The target was UPF0237 protein FC07_GL001371, a small protein from Bacillota. Its site consisted mainly of β-strands, together with neighbouring loops and a helix near the C-terminus.

Target sequence: MSLLRAVVTVIGQDKIGIIAAVSQKLAELNINIVDVSQTIMQGNFTMMMMVSVPDKSDFDGIRSALQTTGTTLGVQIRIQREDIFTAMHDI

The starting design was a minibinder of 71 residues: DPFSFAQMTLEQLIEFGRKFARNLKRFLKKQGKLADDPEERKAQLAAGLKATMYDDLSPENQRKVLRAVFN

All structures and effects on binding were computed, not measured. Each trial made one replacement in the current lead, the best design up to that point.

The first trial was Phe5→Tyr, at a binder loop residue that lay against the target's Ile11 and Gln76. The replacement was predicted to be tolerated, with no gain, and the starting design remained the lead. Tyrosine met the same residues, suggesting that its hydroxyl was accommodated but added little.

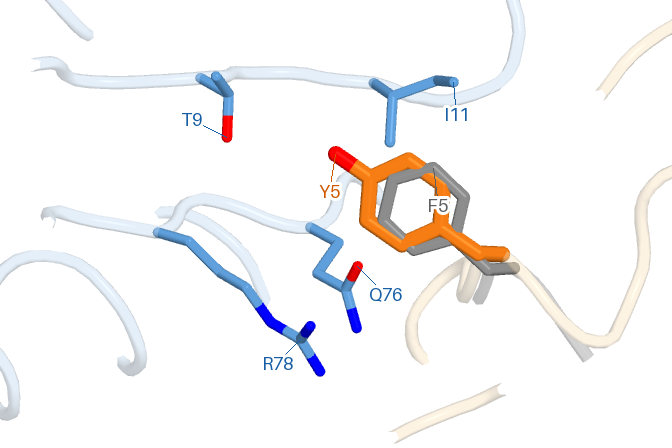
Phe5→Tyr near Ile11 and Gln76 of the target, with the old side chain in gray, the new one in orange and target residues in blue. The close-ups each come from a single predicted structure, whose polar contacts are dashed; the text counts only contacts that most of the models share.

Tyr54→Gly removed a loop side chain that had no steady contact with the target. The variant came out ahead in the prediction and became the current lead. Gly54 only grazed the target's Arg78, but contacts rearranged elsewhere, and binder Phe3 gained a backbone hydrogen bond to target Gly74. Losing the bulky ring may have let the binder settle differently, though the local contacts offered no clear explanation.

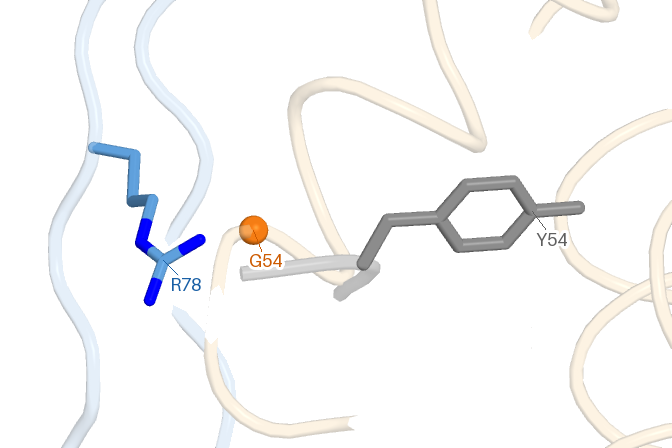
Tyr54→Gly beside target Arg78, with the old binder laid onto the new pose.

Leu24→Tyr enlarged a residue in the binder's first helix that rested on target Met48. This design was predicted to bind worse and was set aside. The tyrosine reached the target's Val7 and Phe85, the pose shifted, and binder Phe16 lost contact with target Ile11. The larger ring probably could not fit without displacing its surroundings.

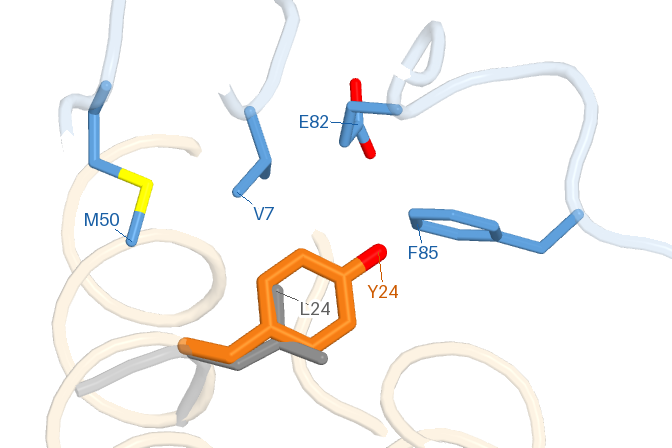
Leu24→Tyr among target Val7, Met50, Glu82 and Phe85, with the old binder laid onto the new pose.

Asp1→Val altered the binder's N-terminal residue, which brushed target Gly74. Predicted affinity was essentially unchanged, and aspartate stayed. Valine was just as peripheral, and the loss of a salt bridge between binder Asp56 and target Arg78 carried no evident cost.

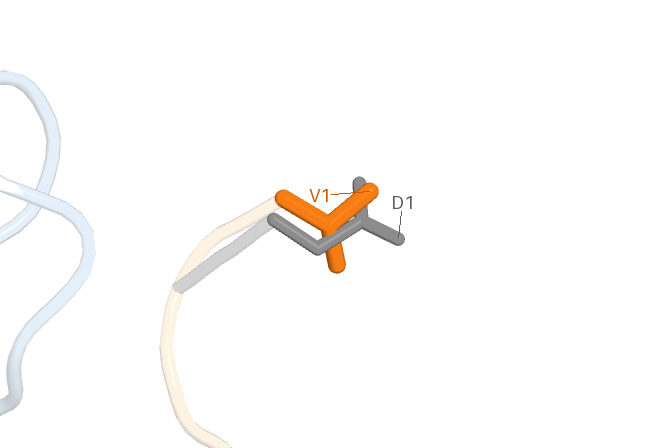
Asp1→Val, with no target residue close enough to be drawn.

Gly54→Glu put a charged side chain where glycine had skimmed target Arg78. The prediction placed the two designs about level, so glycine was retained. Glutamate found no steady partner on the target. Since it served about as well, the earlier gain probably came from removing tyrosine rather than from any special flexibility of glycine.

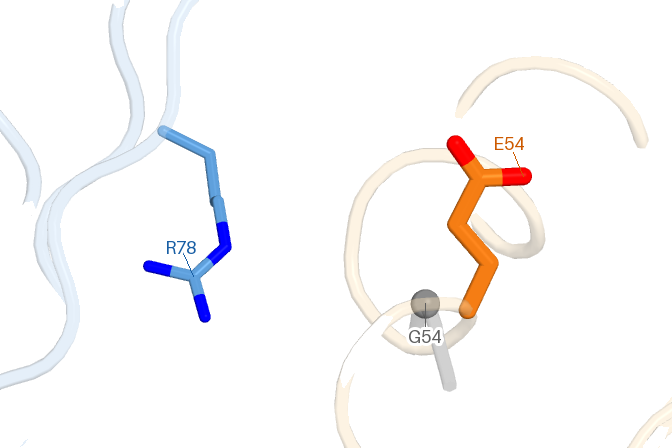
Gly54→Glu beside target Arg78.

Met8→Phe changed a binder loop residue that leaned on target Gln42. It was expected to enhance affinity greatly, and the variant became the current lead. The ring lay against the target's Ile11, Met41 and Asn44, while binder Gln12 gained a hydrogen bond to target Gln42. A broad, rigid ring plausibly covered this partly nonpolar patch better than a flexible methionine.

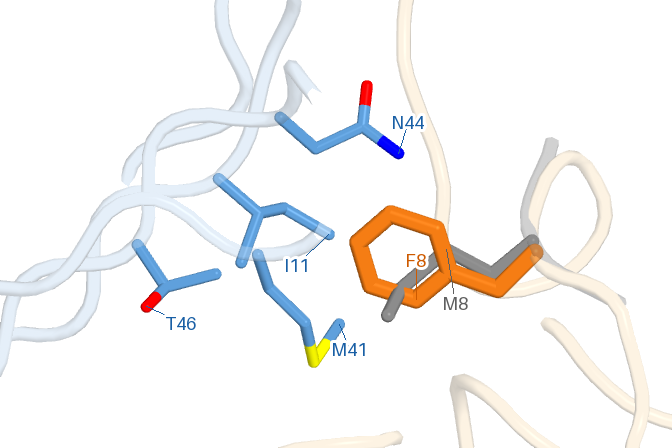
Met8→Phe with target Ile11, Met41, Asn44 and Thr46, the old binder superposed on the new pose.

Thr52→Gln lengthened a residue in the binder's second helix that touched target Thr9 and made a backbone hydrogen bond to target Arg78. The replacement was predicted to be severely damaging and was dropped. Glutamine kept both contacts and even added a hydrogen bond to Thr9, but the backbone bond from binder Ala51 to target Gln80 disappeared. The longer side chain may have disturbed the close fit against the strand, outweighing the new bond.

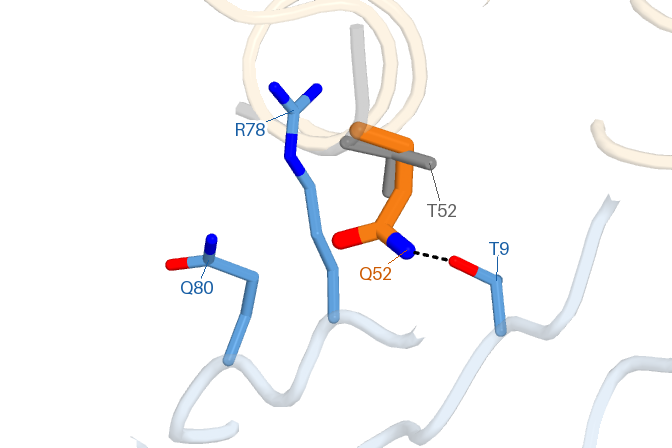
Thr52→Gln with target Thr9, Arg78 and Gln80.

Asn23→Phe replaced a polar residue in the first helix that hydrogen-bonded to target Ser37 and touched target Met48. The variant was predicted to bind better and took over as the current lead. Phenylalanine spread across the target's Val7, Ser37, Met48, Met49 and Met50, while binder Phe27 gave up its contacts with Asp35, Met48 and Met49. Burying this methionine-rich surface apparently repaid the loss of the hydrogen bond.

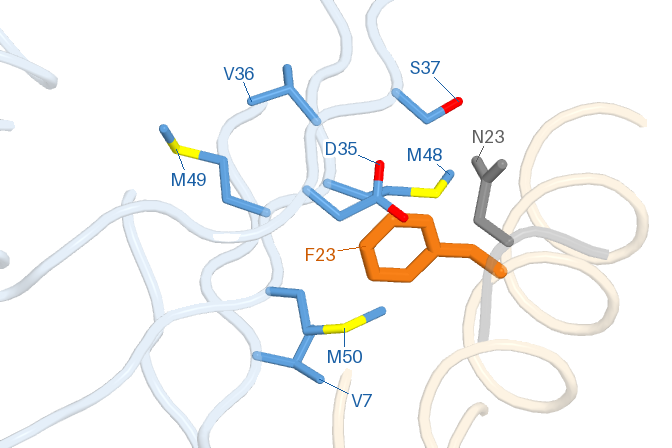
Asn23→Phe with target Val7, Ser37, Met48, Met49 and Met50.

Gly48→Glu added a side chain in the second helix, where glycine had only a glancing contact with target Phe85. It came out behind in the prediction and was not kept. Glutamate scarcely reached target Gln80, and binder Lys30 lost both its salt bridge to target Asp35 and its contact with target Met50. An unpaired charge or added bulk here may have unsettled the first helix.

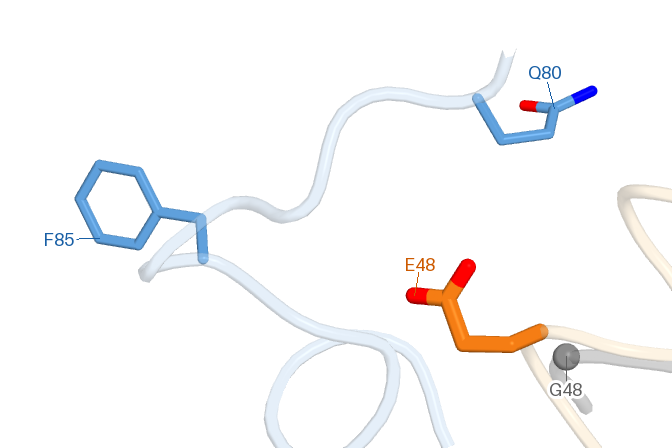
Gly48→Glu near target Gln80 and Phe85.

Asp56→Gln neutralized a loop residue that formed a hydrogen bond with target Gln76 and a salt bridge with target Arg78. Computed binding hardly moved, leaving the lead unchanged. Glutamine preserved the hydrogen bond, and the binder's neighbouring Asp55 took up the salt bridge, which probably compensated for the missing charge.

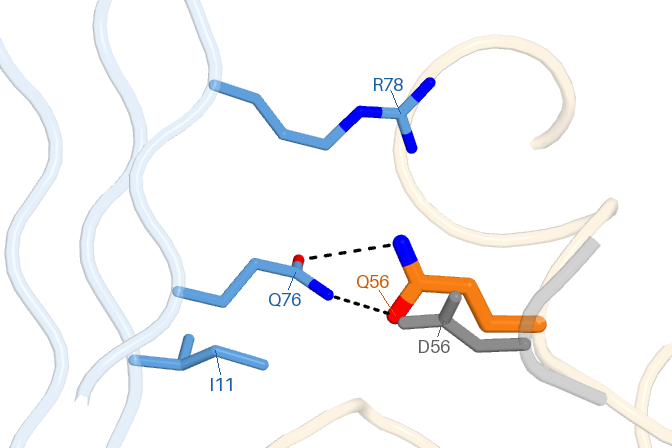
Asp56→Gln with target Ile11, Gln76 and Arg78.

Phe8→Met restored the original residue where the ring now contacted the target's Ile11, Asn44 and Thr46. This was expected to reduce affinity, so phenylalanine stayed. Methionine made only faint contact with target Ile11, Met41 and Asn44, supporting the inference that the ring filled this patch more effectively.

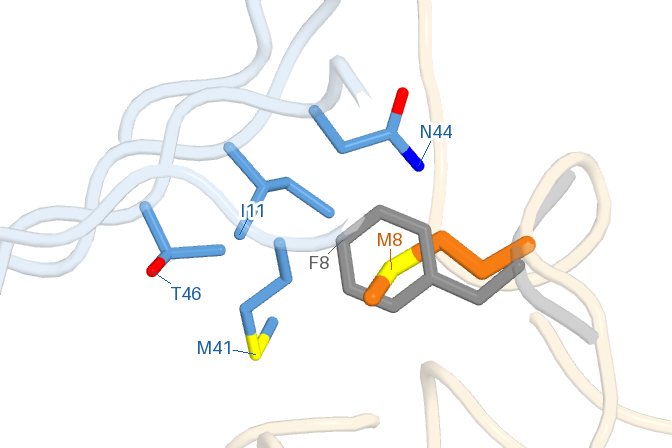
Phe8→Met with target Ile11, Met41, Asn44 and Thr46.

Ala51→Ser added a hydroxyl to a second-helix residue whose backbone hydrogen-bonded to target Gln80. The change was predicted to be neutral and was not carried forward. Serine also bonded to Gln80, so either small side chain seemed to fit.

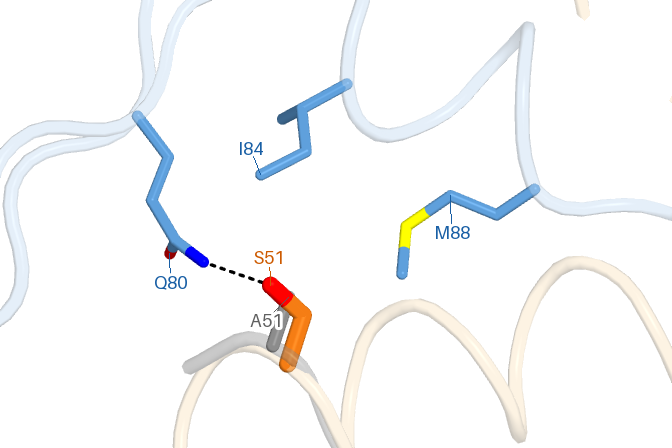
Ala51→Ser near target Gln80, Ile84 and Met88.

Ala43→Lys introduced a charge at a second-helix position with no lasting target contact. The variant was predicted to bind about as well as the current lead, which was retained. Lysine merely brushed target His89, probably too lightly to matter.

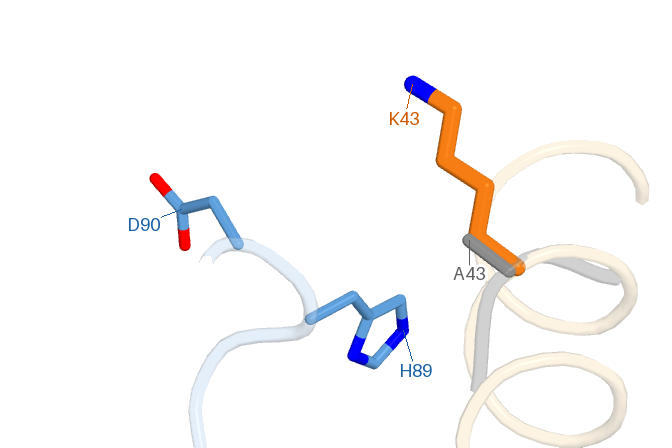
Ala43→Lys near target His89 and Asp90.

Lys19→Leu exchanged a first-helix residue that lay along the target's Thr39 and Met41. The design fell far behind in the prediction and was discarded. Leucine made only marginal contact with target Thr39 and Met48. Lysine's long, flexible hydrocarbon stem likely supplied packing that a shorter, branched side chain could not, despite being more hydrophobic.

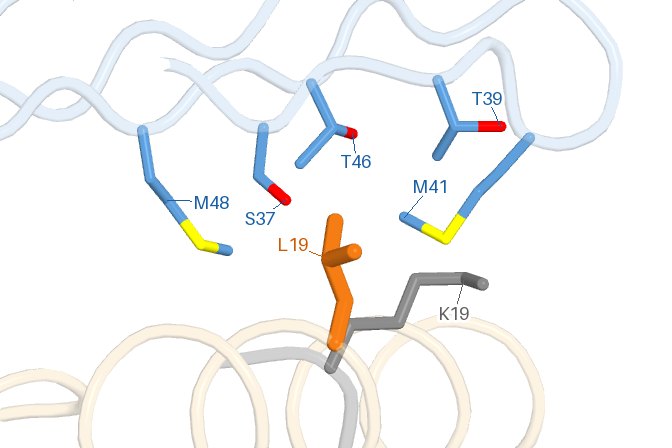
Lys19→Leu with target Thr39, Met41 and Met48.

Lys30→Arg altered a first-helix residue that paired with target Asp35 and rested against target Met50. No appreciable change in affinity was predicted, and lysine stayed. Arginine kept both interactions, consistent with either long, positive side chain suiting this spot.

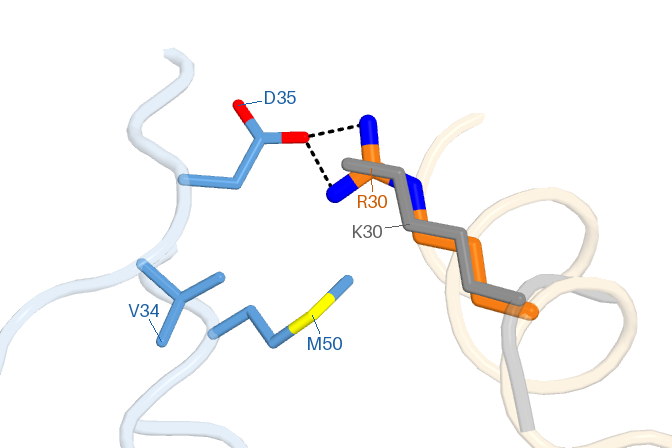
Lys30→Arg with target Val34, Asp35 and Met50.

Phe16→Gly removed a ring from the first helix that contacted the target's Thr9, Met41, Thr46 and Met48. It was expected to reduce affinity sharply and was rejected. Glycine retained just a trace of contact with Met41. The replacement probably left a gap in the middle of the interface, and glycine may also have weakened the helix.

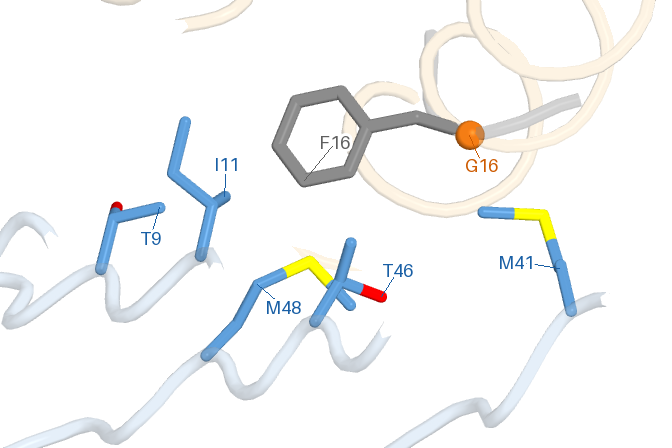
Phe16→Gly with target Thr9, Ile11, Met41, Thr46 and Met48.

Phe5→Leu put an aliphatic side chain where the loop's ring sat on target Ile11. The variant was predicted to bind far worse, and the lead stood. Leucine still touched Ile11, but binder Phe8 no longer did, and binder Gln12 lost its hydrogen bonds to the target's Asn44 and Met41 backbone. Since tyrosine had been tolerated, an aromatic ring here may have helped position the neighbouring binder residues.

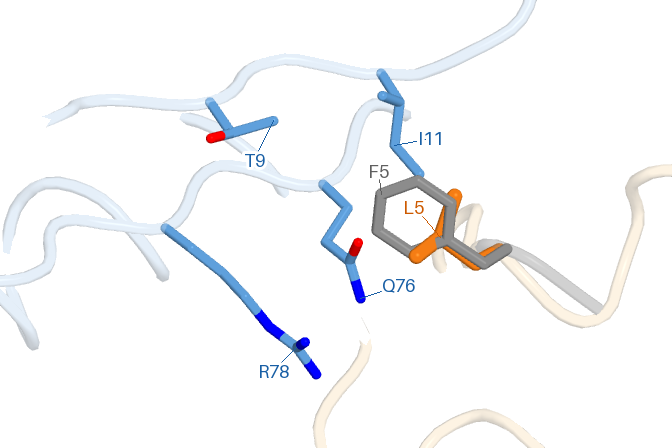
Phe5→Leu with target Thr9, Ile11, Gln76 and Arg78.

The best design overall carried Tyr54→Gly + Met8→Phe + Asn23→Phe. It was predicted to bind far better than the starting design, and its interface was modelled with confidence.

Final sequence: DPFSFAQFTLEQLIEFGRKFARFLKRFLKKQGKLADDPEERKAQLAAGLKATMGDDLSPENQRKVLRAVFN

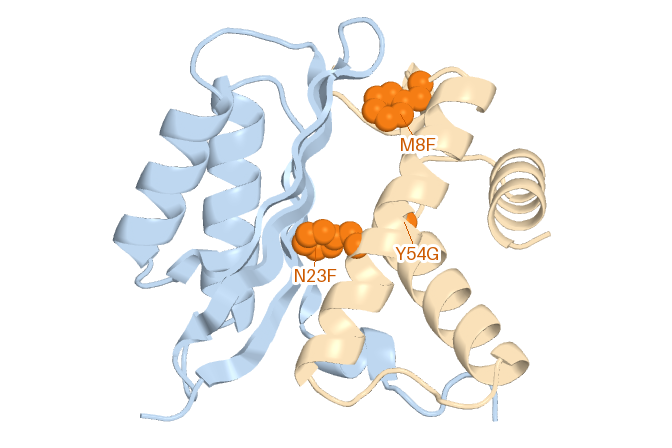
The final complex, with the target in pale blue, the binder in pale orange and side chains that differ from the start as orange spheres.

Against this target, the predictions favored aromatic side chains covering the strands: binder Phe5 and Phe8 around target Ile11, binder Phe16 over target Thr9, Met41, Thr46 and Met48, and binder Phe23 on target Val7 and Met48 to Met50. Binder position 19 did better with a long lysine than with leucine. Compact residues suited the stretch beside target Arg78 and Gln80, with alanine or serine at binder position 51 and threonine at 52. Charged contacts were more forgiving, as lysine or arginine at position 30 could meet target Asp35, and position 56 could be neutral when a neighbouring aspartate met Arg78.

The predictions disfavored losing the rings at binder positions 5, 8 and 16, lengthening Thr52 to glutamine, placing glutamate at 48, and carrying tyrosine at 24 or 54. Added bulk was favored where it covered nonpolar target surface without apparently crowding the rest of the interface.